# Nanobody swaps against glucose-inhibited division protein B

The target was glucose-inhibited division protein B from Actinomycetota: MRPSLGEVLDQLERSRHLGFLGDGPVGDHAAHALELLGAALRVGGGTVLDLGSGGGVPGLLALLEPAWTRVVLVDRSQRRCAFLRSCVAELGVGDLVDVVVGEAEIVARRDELRERADCVVARSFGPAAATVECAAPLVRVGGLVIVSDPPTGRSWPEDGLTALGLSELEHDGHTKLSIFEKTTPTDERFPRRAGVPARKPLWS

Starting nanobody (both chains numbered sequentially, without an antibody scheme): QVQLQESGGGLVQAGGSLRLSCAASGSVSSLYVVTWYRQAPGKQREWVATMTFSDIILYASSVEGRFTLSRDNAKNTVYLQMNSLKPEDTAVYYCNLVTRRGEYWGQGTQVTVSS

The predicted pose of the binder on its target:
């Protein structure tokens, strides 16, 4: 029913060969994905949405955990989404996975997706403010947004997060993840129209 | 809050072995992912090995066959057994723990492998 780790890693090798993942070993990509998804399990399971899924990281790794009953892979590229659909078919997980092609700002306004996910994860999606502006509207109140950070971390101004309905969760030590709780619904003006969050981020 | 303490580092000759421990204190539930990283002076932090709460284990190719992850859930401790050590394994080793409560890092433990 669910794929093995090896079967998922084989898809990541295909992804790297096609140029949809960075060059490094696929084990490195998988390890980081499992860390993001481990934090995501704080919500207890349900629907995880991978925003800007690209070559399938972290989203395909979610298939290894039965607590995720639905995985949504979002990417703007037709080519990457065609690849993702081929992975889903080859892994035999079509009943668990939706592949959604589209700009994040447009996808986040669809009634069936807005404020529906238990957790939204994003790795290497874009500028920090743009990433959470696009992610916050997709997650339900009480859910989580989890993003990868560079080793030096990022600044997350409280007033910017509050405007999106997010609150940063505290953690110890040197972070490579930022974790946000969705505390209120995201204001209907967000996300702004496609392209604007990246070009004019709400903060630097 | 969860605190992590690495231990077991030290000086060892090439070919030798060390066992690193990563002990978690505080309220740690059963659902976590443990990763060991290492960082040599002037270099980027390098992934070494990861173990998930469902006991899926991944190793970097540079250490596979020589390093072994294990855990003792009763003690909230993860072990990295390092065999056949080489001078290029010299680094500060960091334990990273991702739990339902958040992400945590230890302070690191120095491993030095002399030739």
């Amino acid at each position: 029913m669910r794929p093995s780790l090896g079967e998922v890693l084989d898809q990541l090798e295909r992804s790297r060969h096609l140029g949809f993942l960075g060059d490094g070993p696929v084990g490195d990509h998988a390890a980081h994905a499992l860390e993001l998804l481990g934090a995501a399990l704080r919500v207890g399971g349900g629907t995880v949405l991978d925003l800007g899924s690209g070559g399938g990281v972290p989203g395909l790794l979610a298939l290894l955990e039965p607590a995720w009953t639905r995985v949504v892979l979002v990417d703007r590229s037709q080519r990457r989404c065609a690849f993702l659909r081929s992975c889903v078919a080859e892994l035999g997980v079509g009943d668990l996975v939706d592949v959604v092609v589209g700009e994040a700002e447009i996808v986040a306004r669809r009634d069936e997706l807005r404020e529906r996910a238990d957790c939204v994860v994003a790795r290497s999606f874009g500028p920090a403010a743009a990433t959470v502006e696009c992610a916050a509207p997709l997650v339900r109140v009480g859910g989580l947004v989890i993003v990868s950070d560079p080793p030096t971390g990022r600044s997350w101004p409280e007033d910017g997060l509050t405007a999106l309905g997010l609150s940063e969760l505290e953690h110890d030590g040197h972070t490579k993840l930022s974790i946000f709780e969705k505390t209120t619904p995201t204001d209907e003006r967000f996300p702004r129209r496609a392209g604007v969050p990246a070009r004019k981020p709400l903060w630097s | 809050q969860v605190q992590l303490q690495e231990s077991g580092g030290g000086l060892v000759q090439a070919g030798g072995s060390l066992r690193l421990s990563c002990a978690a204190s505080g309220s740690v539930s059963s659902l976590y992912v443990v990763t060991w990283y290492r960082q040599a002076p002037g270099k980027q932090r390098e992934w070494v090995a990861t173990m998930t709460f469902s006991d899926i284990i991944l190793y970097a190719s540079s250490v596979e066959g020589r390093f072994t992850l294990s855990r003792d859930n009763a003690k909230n401790t993860v072990y990295l057994q390092m065999n056949s050590l080489k001078p290029e394994d010299t680094a500060v080793y960091y334990c990273n723990l991702v739990t339902r409560r958040g992400e945590y890092w230890g302070q690191g433990t120095q491993v030095t492998v002399s030739s």

All structures and binding effects described here were predicted by computer, and none was measured.

1. Phe53Val with Leu58Tyr, both in the binder's CDR2, underperformed the starting design in silico, leaving that design as the incumbent. Phe53 had rested against target Leu41 and Glu65, and Leu58 against a nonpolar helical patch of target Leu5, Leu9 and Ala30. The mutant could not be placed reliably on the target. Valine may have been too short or tyrosine too bulky, but the two effects could not be separated.

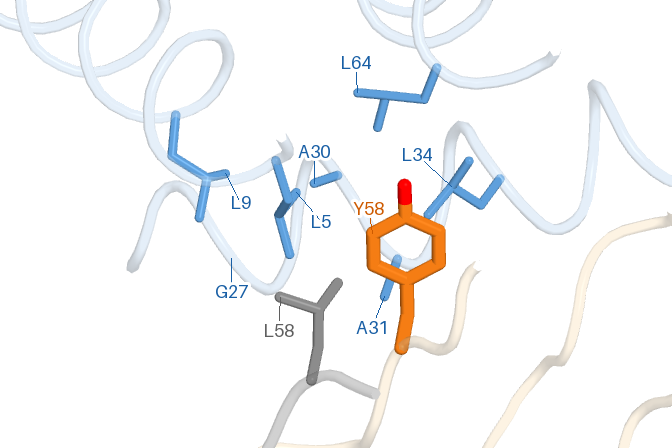
Leu58Tyr near target Leu5, Leu9 and Ala30, with the old side chain gray, the new one orange and target residues blue. Only one of the repeated predictions is pictured each time, with dashes for its possible hydrogen bonds; the text follows the consensus of the predictions, so the two can differ.

2. Leu58Phe with Arg100Phe was expected to be a weaker binder than the incumbent. In CDR3, binder Arg100 had lain against target Arg42 and formed a backbone hydrogen bond with it. With no dependable model of the complex, it was unclear whether either ring had disturbed its site.

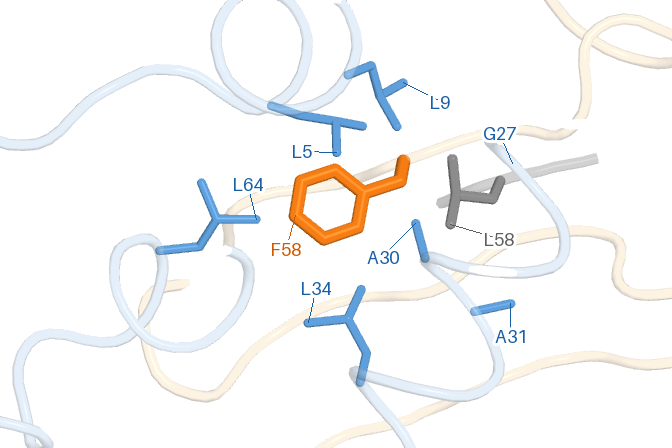
Leu58Phe beside target Leu5, Leu9, Ala30 and Leu34.

3. Gly102Leu, alone in CDR3, was inferior by the score. The glycine had made no consistent contact with the target, yet replacing it left the binding mode uncertain. Glycine permits backbone angles that other residues resist, so the loop may have needed it for its shape.

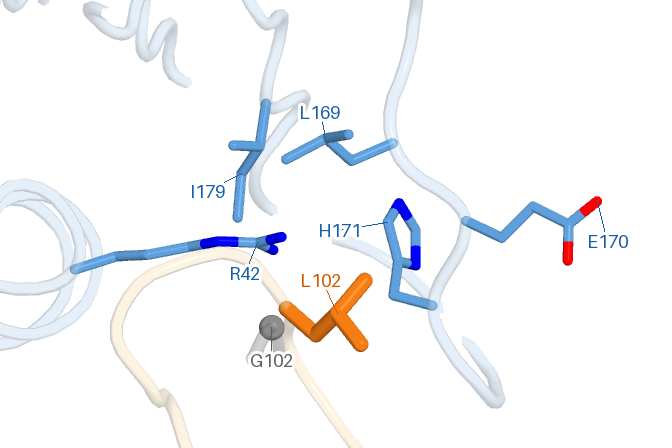
Gly102Leu overlaid on the earlier design's pose, near target Arg42, Glu170 and His171.

4. Thr35Asn in CDR1 with Phe53Leu roughly tied the incumbent in silico and was not kept. Asn35 lost the threonine's hydrogen bond to target Glu35, while Leu53 retained target Leu41 but not Glu65. The nanobody shifted, and its Val33 left target Leu34 and Glu35. New hydrogen bonds, from binder Arg45 to the target His174 backbone and from binder Thr52 to target Glu65, may have offset the losses.

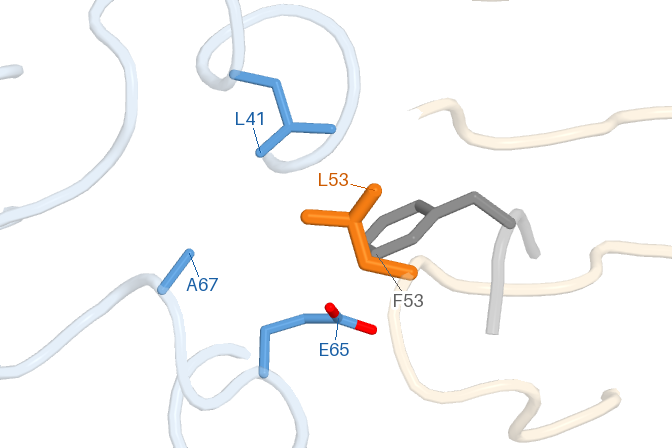
Phe53Leu with target Leu41, Glu65 and Ala67.

5. Leu58Ala with Tyr104Gln underperformed the incumbent in silico. Alanine removed most of the side chain that had covered target Leu5, Leu9 and Ala30, and glutamine replaced a CDR3 ring that had leaned on target Asp172. Either loss of surface could have mattered, but the modelled complex was too uncertain to tell.

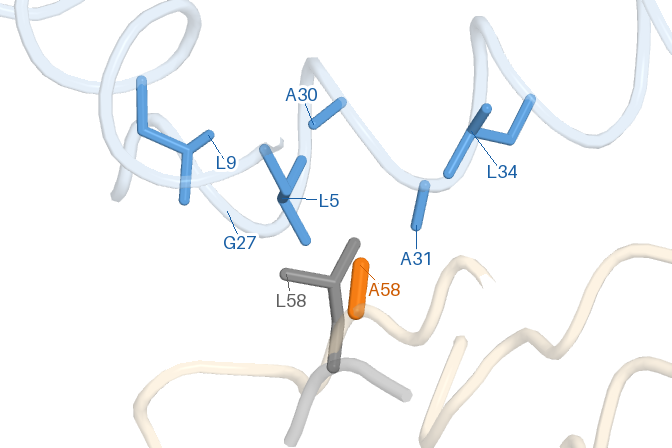
Leu58Ala facing target Leu5, Leu9 and Ala30.

6. Thr35Ser with Leu58Ile gave an expected weaker binder, with no trustworthy placement on the target. Both swaps were conservative: serine kept the hydroxyl that had bonded to target Glu35, and isoleucine kept leucine's size while branching nearer the backbone. Shape may have counted as much as chemical class, though neither swap was isolated.

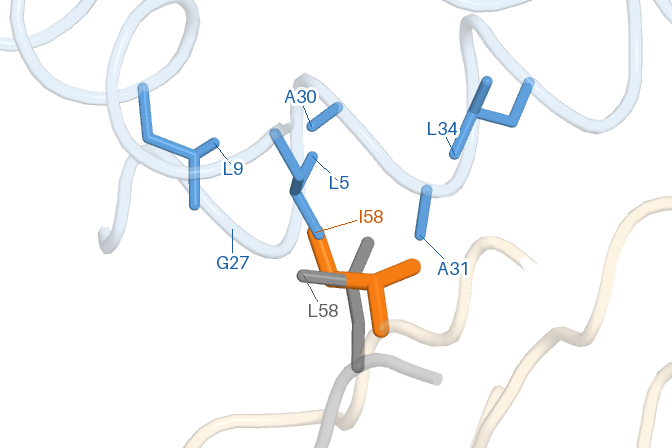
Leu58Ile among target Leu5, Leu9, Ala30 and Ala31.

7. Gly102Gln ranked as inferior to the incumbent by the score. A polar side chain did not yield a well-defined complex any more than leucine had, which suggested that the trouble lay in losing the binder's glycine.

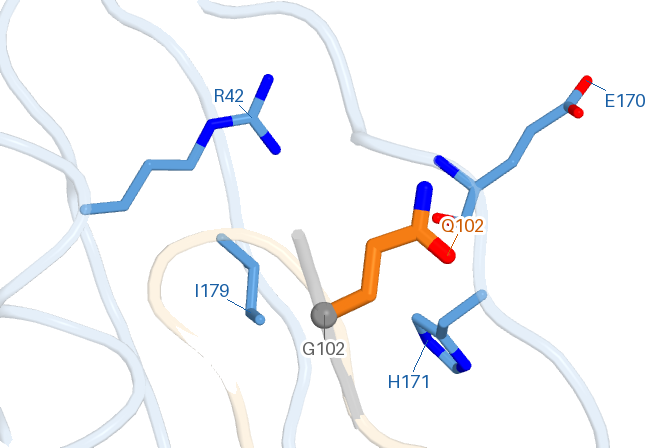
Gly102Gln superimposed on the earlier design's pose, near target Arg42, Glu170 and His171.

8. Thr35Val with Leu58Ala also underperformed in silico. Valine has threonine's shape but lacks the hydroxyl that had reached target Glu35, and alanine again withdrew bulk from the target's Leu5 patch. No reliable pose emerged to show which mattered more.

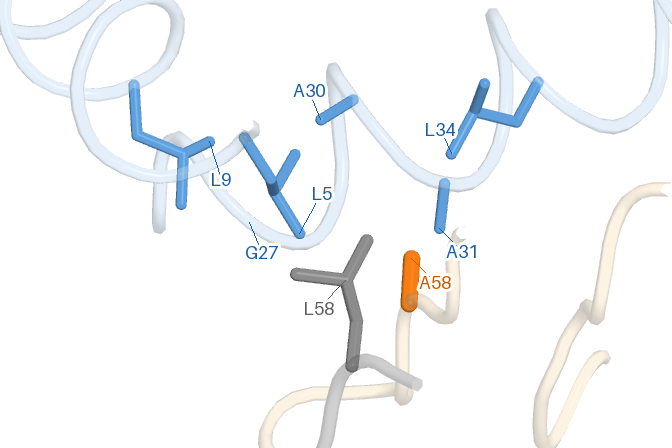
Leu58Ala opposite target Leu5, Leu9, Ala30 and Leu34.

9. Gly102Lys was expected to bind more weakly than the incumbent. A positive charge might have suited nearby target Glu170, but the model settled on no clear arrangement. This again fitted a backbone role for the glycine.

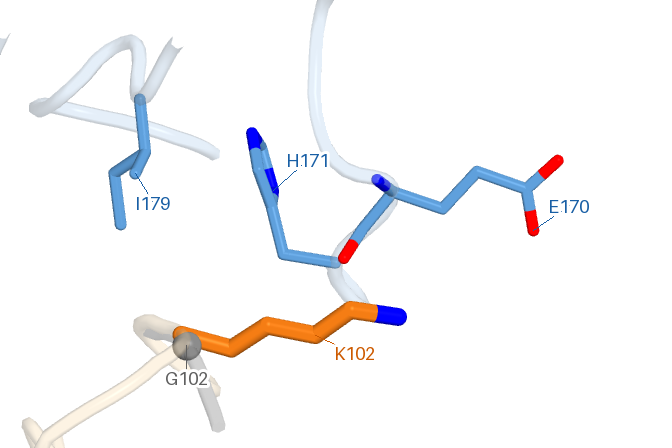
Gly102Lys laid over the earlier design's pose, with target Glu170, His171 and Ile179.

10. Gly102Ala with Tyr104Trp was inferior by the score, and its position on the target was unresolved. Even a methyl group may have strained the loop at binder position 102. However, the larger ring at 104, where tyrosine had touched target Asp172, could equally have been responsible.

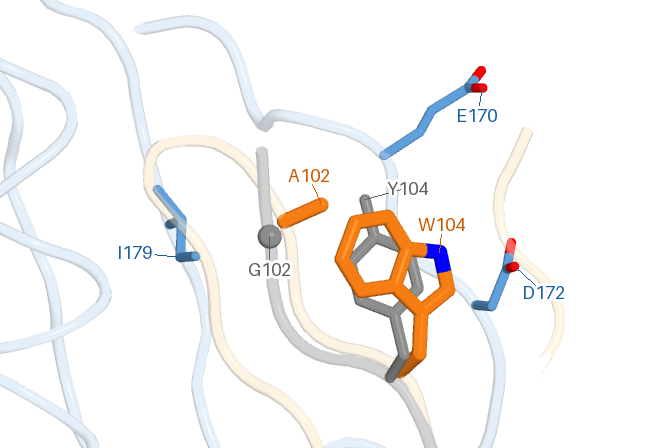
Gly102Ala and Tyr104Trp overlaid on the earlier design's pose, near target Glu170, Asp172 and Ile179.

11. Tyr32Leu in CDR1 with Ile56Leu in CDR2 outperformed the incumbent in silico by a wide margin and replaced it. Tyr32 had made no lasting contact, whereas Leu32 lay against target Arg42, whose long aliphatic stem can suit a leucine. Position 56 kept target Leu64 and exchanged Leu5 for Glu65. The whole nanobody shifted: its Val33 moved from target Leu34 and Glu35 to Gly38 and Leu41, its Trp47 reached target Leu5, and its Thr35 lost the bond to target Glu35. Better nonpolar packing along the helix was a plausible cause, but neither swap could be credited alone.

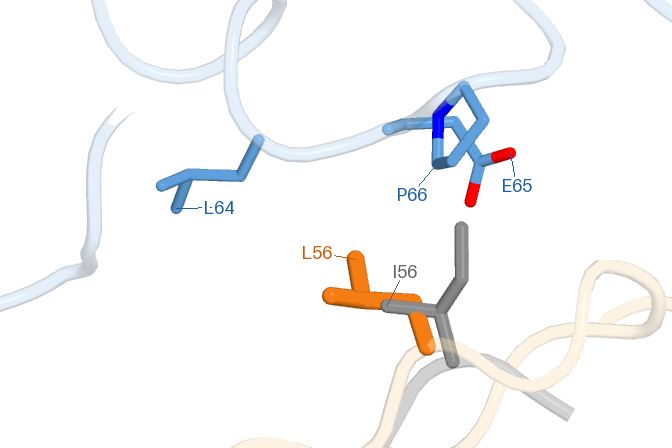
Ile56Leu with target Leu64, Glu65 and Pro66, the old binder superimposed on the new pose.

12. Glu103Ser in CDR3 was expected to be a stronger binder and was carried forward. In the incumbent's shifted pose, binder Glu103 had sat close to the like charge of target Asp172. Serine hydrogen-bonded to that aspartate instead and added a backbone hydrogen bond with Glu170 on the same target strand. Binder Trp105 also gained target Thr175, while binder Val98 lost target Gly38. This single swap probably helped by turning a repulsion into a polar pairing.

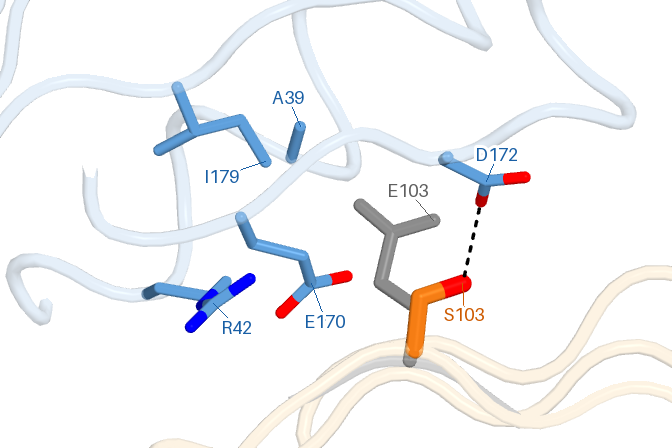
Glu103Ser beside target Glu170 and Asp172.

13. Leu58Met with Arg101Trp, the latter in CDR3, was far inferior by the score. Leu58 had by now been resting on target Leu34 and Leu64, and methionine spread over Leu5, Ala30, Ala31 and Leu34. Arg101 had only grazed target Arg42 and Glu170, and tryptophan grazed just Arg42. Binder Trp47 lost target Leu5, while binder Tyr37 gained a hydrogen bond to target Glu35. These contacts did not explain so large a drop.

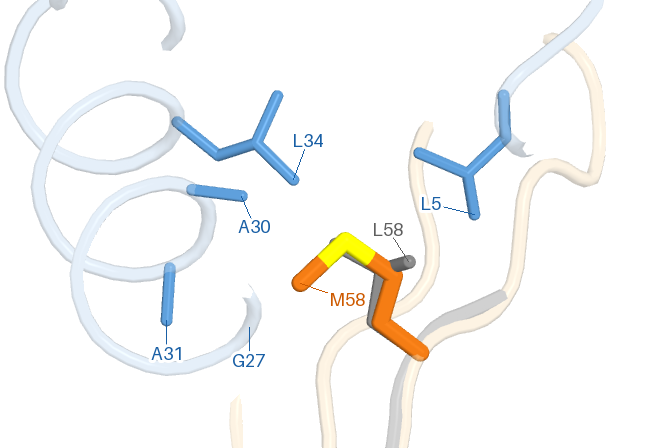
Leu58Met near target Leu5, Ala30, Ala31 and Leu34, with the old binder laid onto the new pose.

14. Tyr59Asp in CDR2 with Gly102Arg gave an expected much weaker binder. Aspartate lost the tyrosine's faint contact with target Leu5, and arginine, like the glycine, only brushed target Arg42 and Glu170. Binder Arg45 lost a salt bridge to target Glu35, although binder Tyr37 gained a hydrogen bond there, and several nonpolar contacts were traded. The result fitted the earlier swaps of Gly102, but a new charge near the target's nonpolar patch may also have hurt.

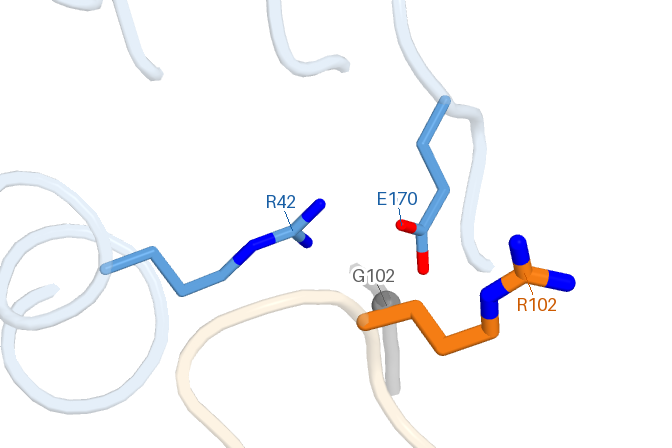
Gly102Arg with target Arg42 and Glu170.

15. Val33Leu in CDR1 with Ile57Thr in CDR2 was superior by the score and became the incumbent. Val33 had contacted target Gly38 and Leu41; the longer leucine kept Gly38 and reached Leu34, while binder Leu32 picked up Leu41. Thr57 just touched target Leu5, where isoleucine had made no regular contact. In the binder framework, Tyr37 hydrogen-bonded to target Glu35, Arg45 traded its salt bridge there for a hydrogen bond to target His174, and Trp47 left target Leu5 and Leu34. Fuller coverage of the helix may have helped, though the swaps were not tested apart.

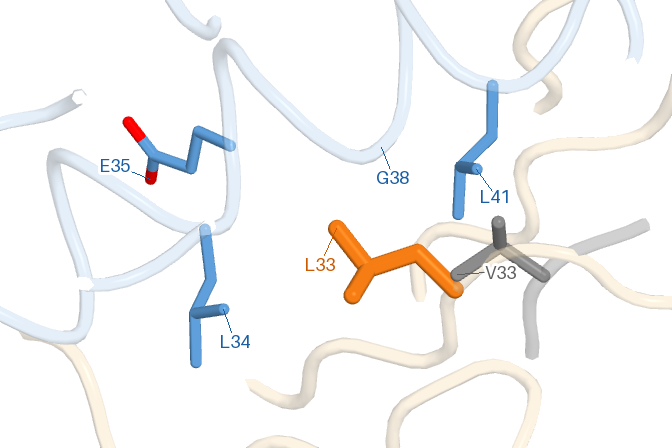
Val33Leu against target Leu34, Glu35, Gly38 and Leu41.

16. Val98Tyr in CDR3 underperformed heavily in silico. Valine had contacted only target Arg42, whereas tyrosine lay across Gly38, Ala39 and Arg42 and hydrogen-bonded to the arginine. However, binder Thr50 lost target Leu34, and binder Ser103 lost its backbone bond with target Glu170. The ring probably wedged the surfaces apart, costing more than its own contacts returned.

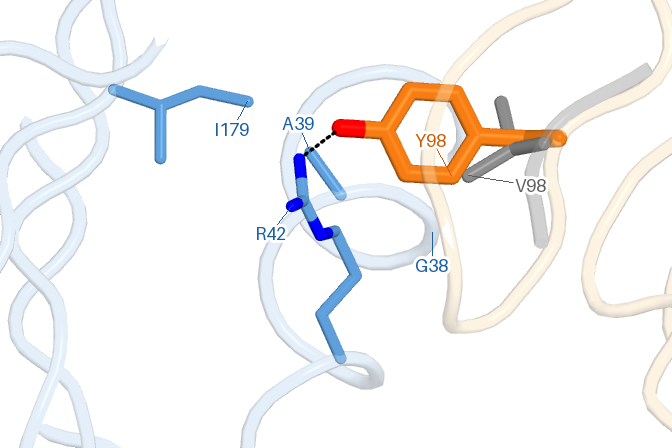
Val98Tyr next to target Gly38, Ala39 and Arg42.

The best design overall was mutant 15, carrying Tyr32Leu, Val33Leu, Ile56Leu, Ile57Thr and Glu103Ser. It was expected to be a much stronger binder than the start, and its interface was modelled with confidence.

Final sequence: QVQLQESGGGLVQAGGSLRLSCAASGSVSSLLLVTWYRQAPGKQREWVATMTFSDLTLYASSVEGRFTLSRDNAKNTVYLQMNSLKPEDTAVYYCNLVTRRGSYWGQGTQVTVSS

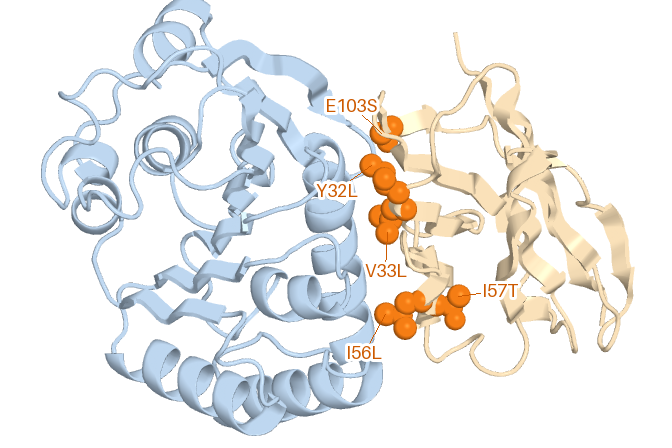
The whole final complex, with the target pale blue, the binder pale orange and side chains that differ from the start as orange spheres.

Against this target, the predictions favored aliphatic side chains along the helices. Binder Leu32 and Leu33 covered target Leu34, Gly38, Leu41 and Arg42, and a compact Val98 sat beside Arg42. Binder Leu56 and Leu58 together covered target Leu5, Ala30, Ala31 and Leu64, with framework Trp47 on target Gly27, Asp28 and Ala31.

At the acidic sites, the predictions favored neutral hydrogen-bond donors. Binder Tyr37 served target Glu35, binder Thr52 and Ser54 served target Glu65, and binder Ser103 and Trp105 served target Asp172. Ser103 also made a backbone bond with target Glu170, and binder Arg45 bonded to target His174.

The predictions argued against an acidic residue at binder position 103, a bulky ring at 98 and replacing Gly102. Every mutant that altered Leu58 also fared worse, although each carried a second swap, so the case for keeping that leucine was suggestive rather than settled.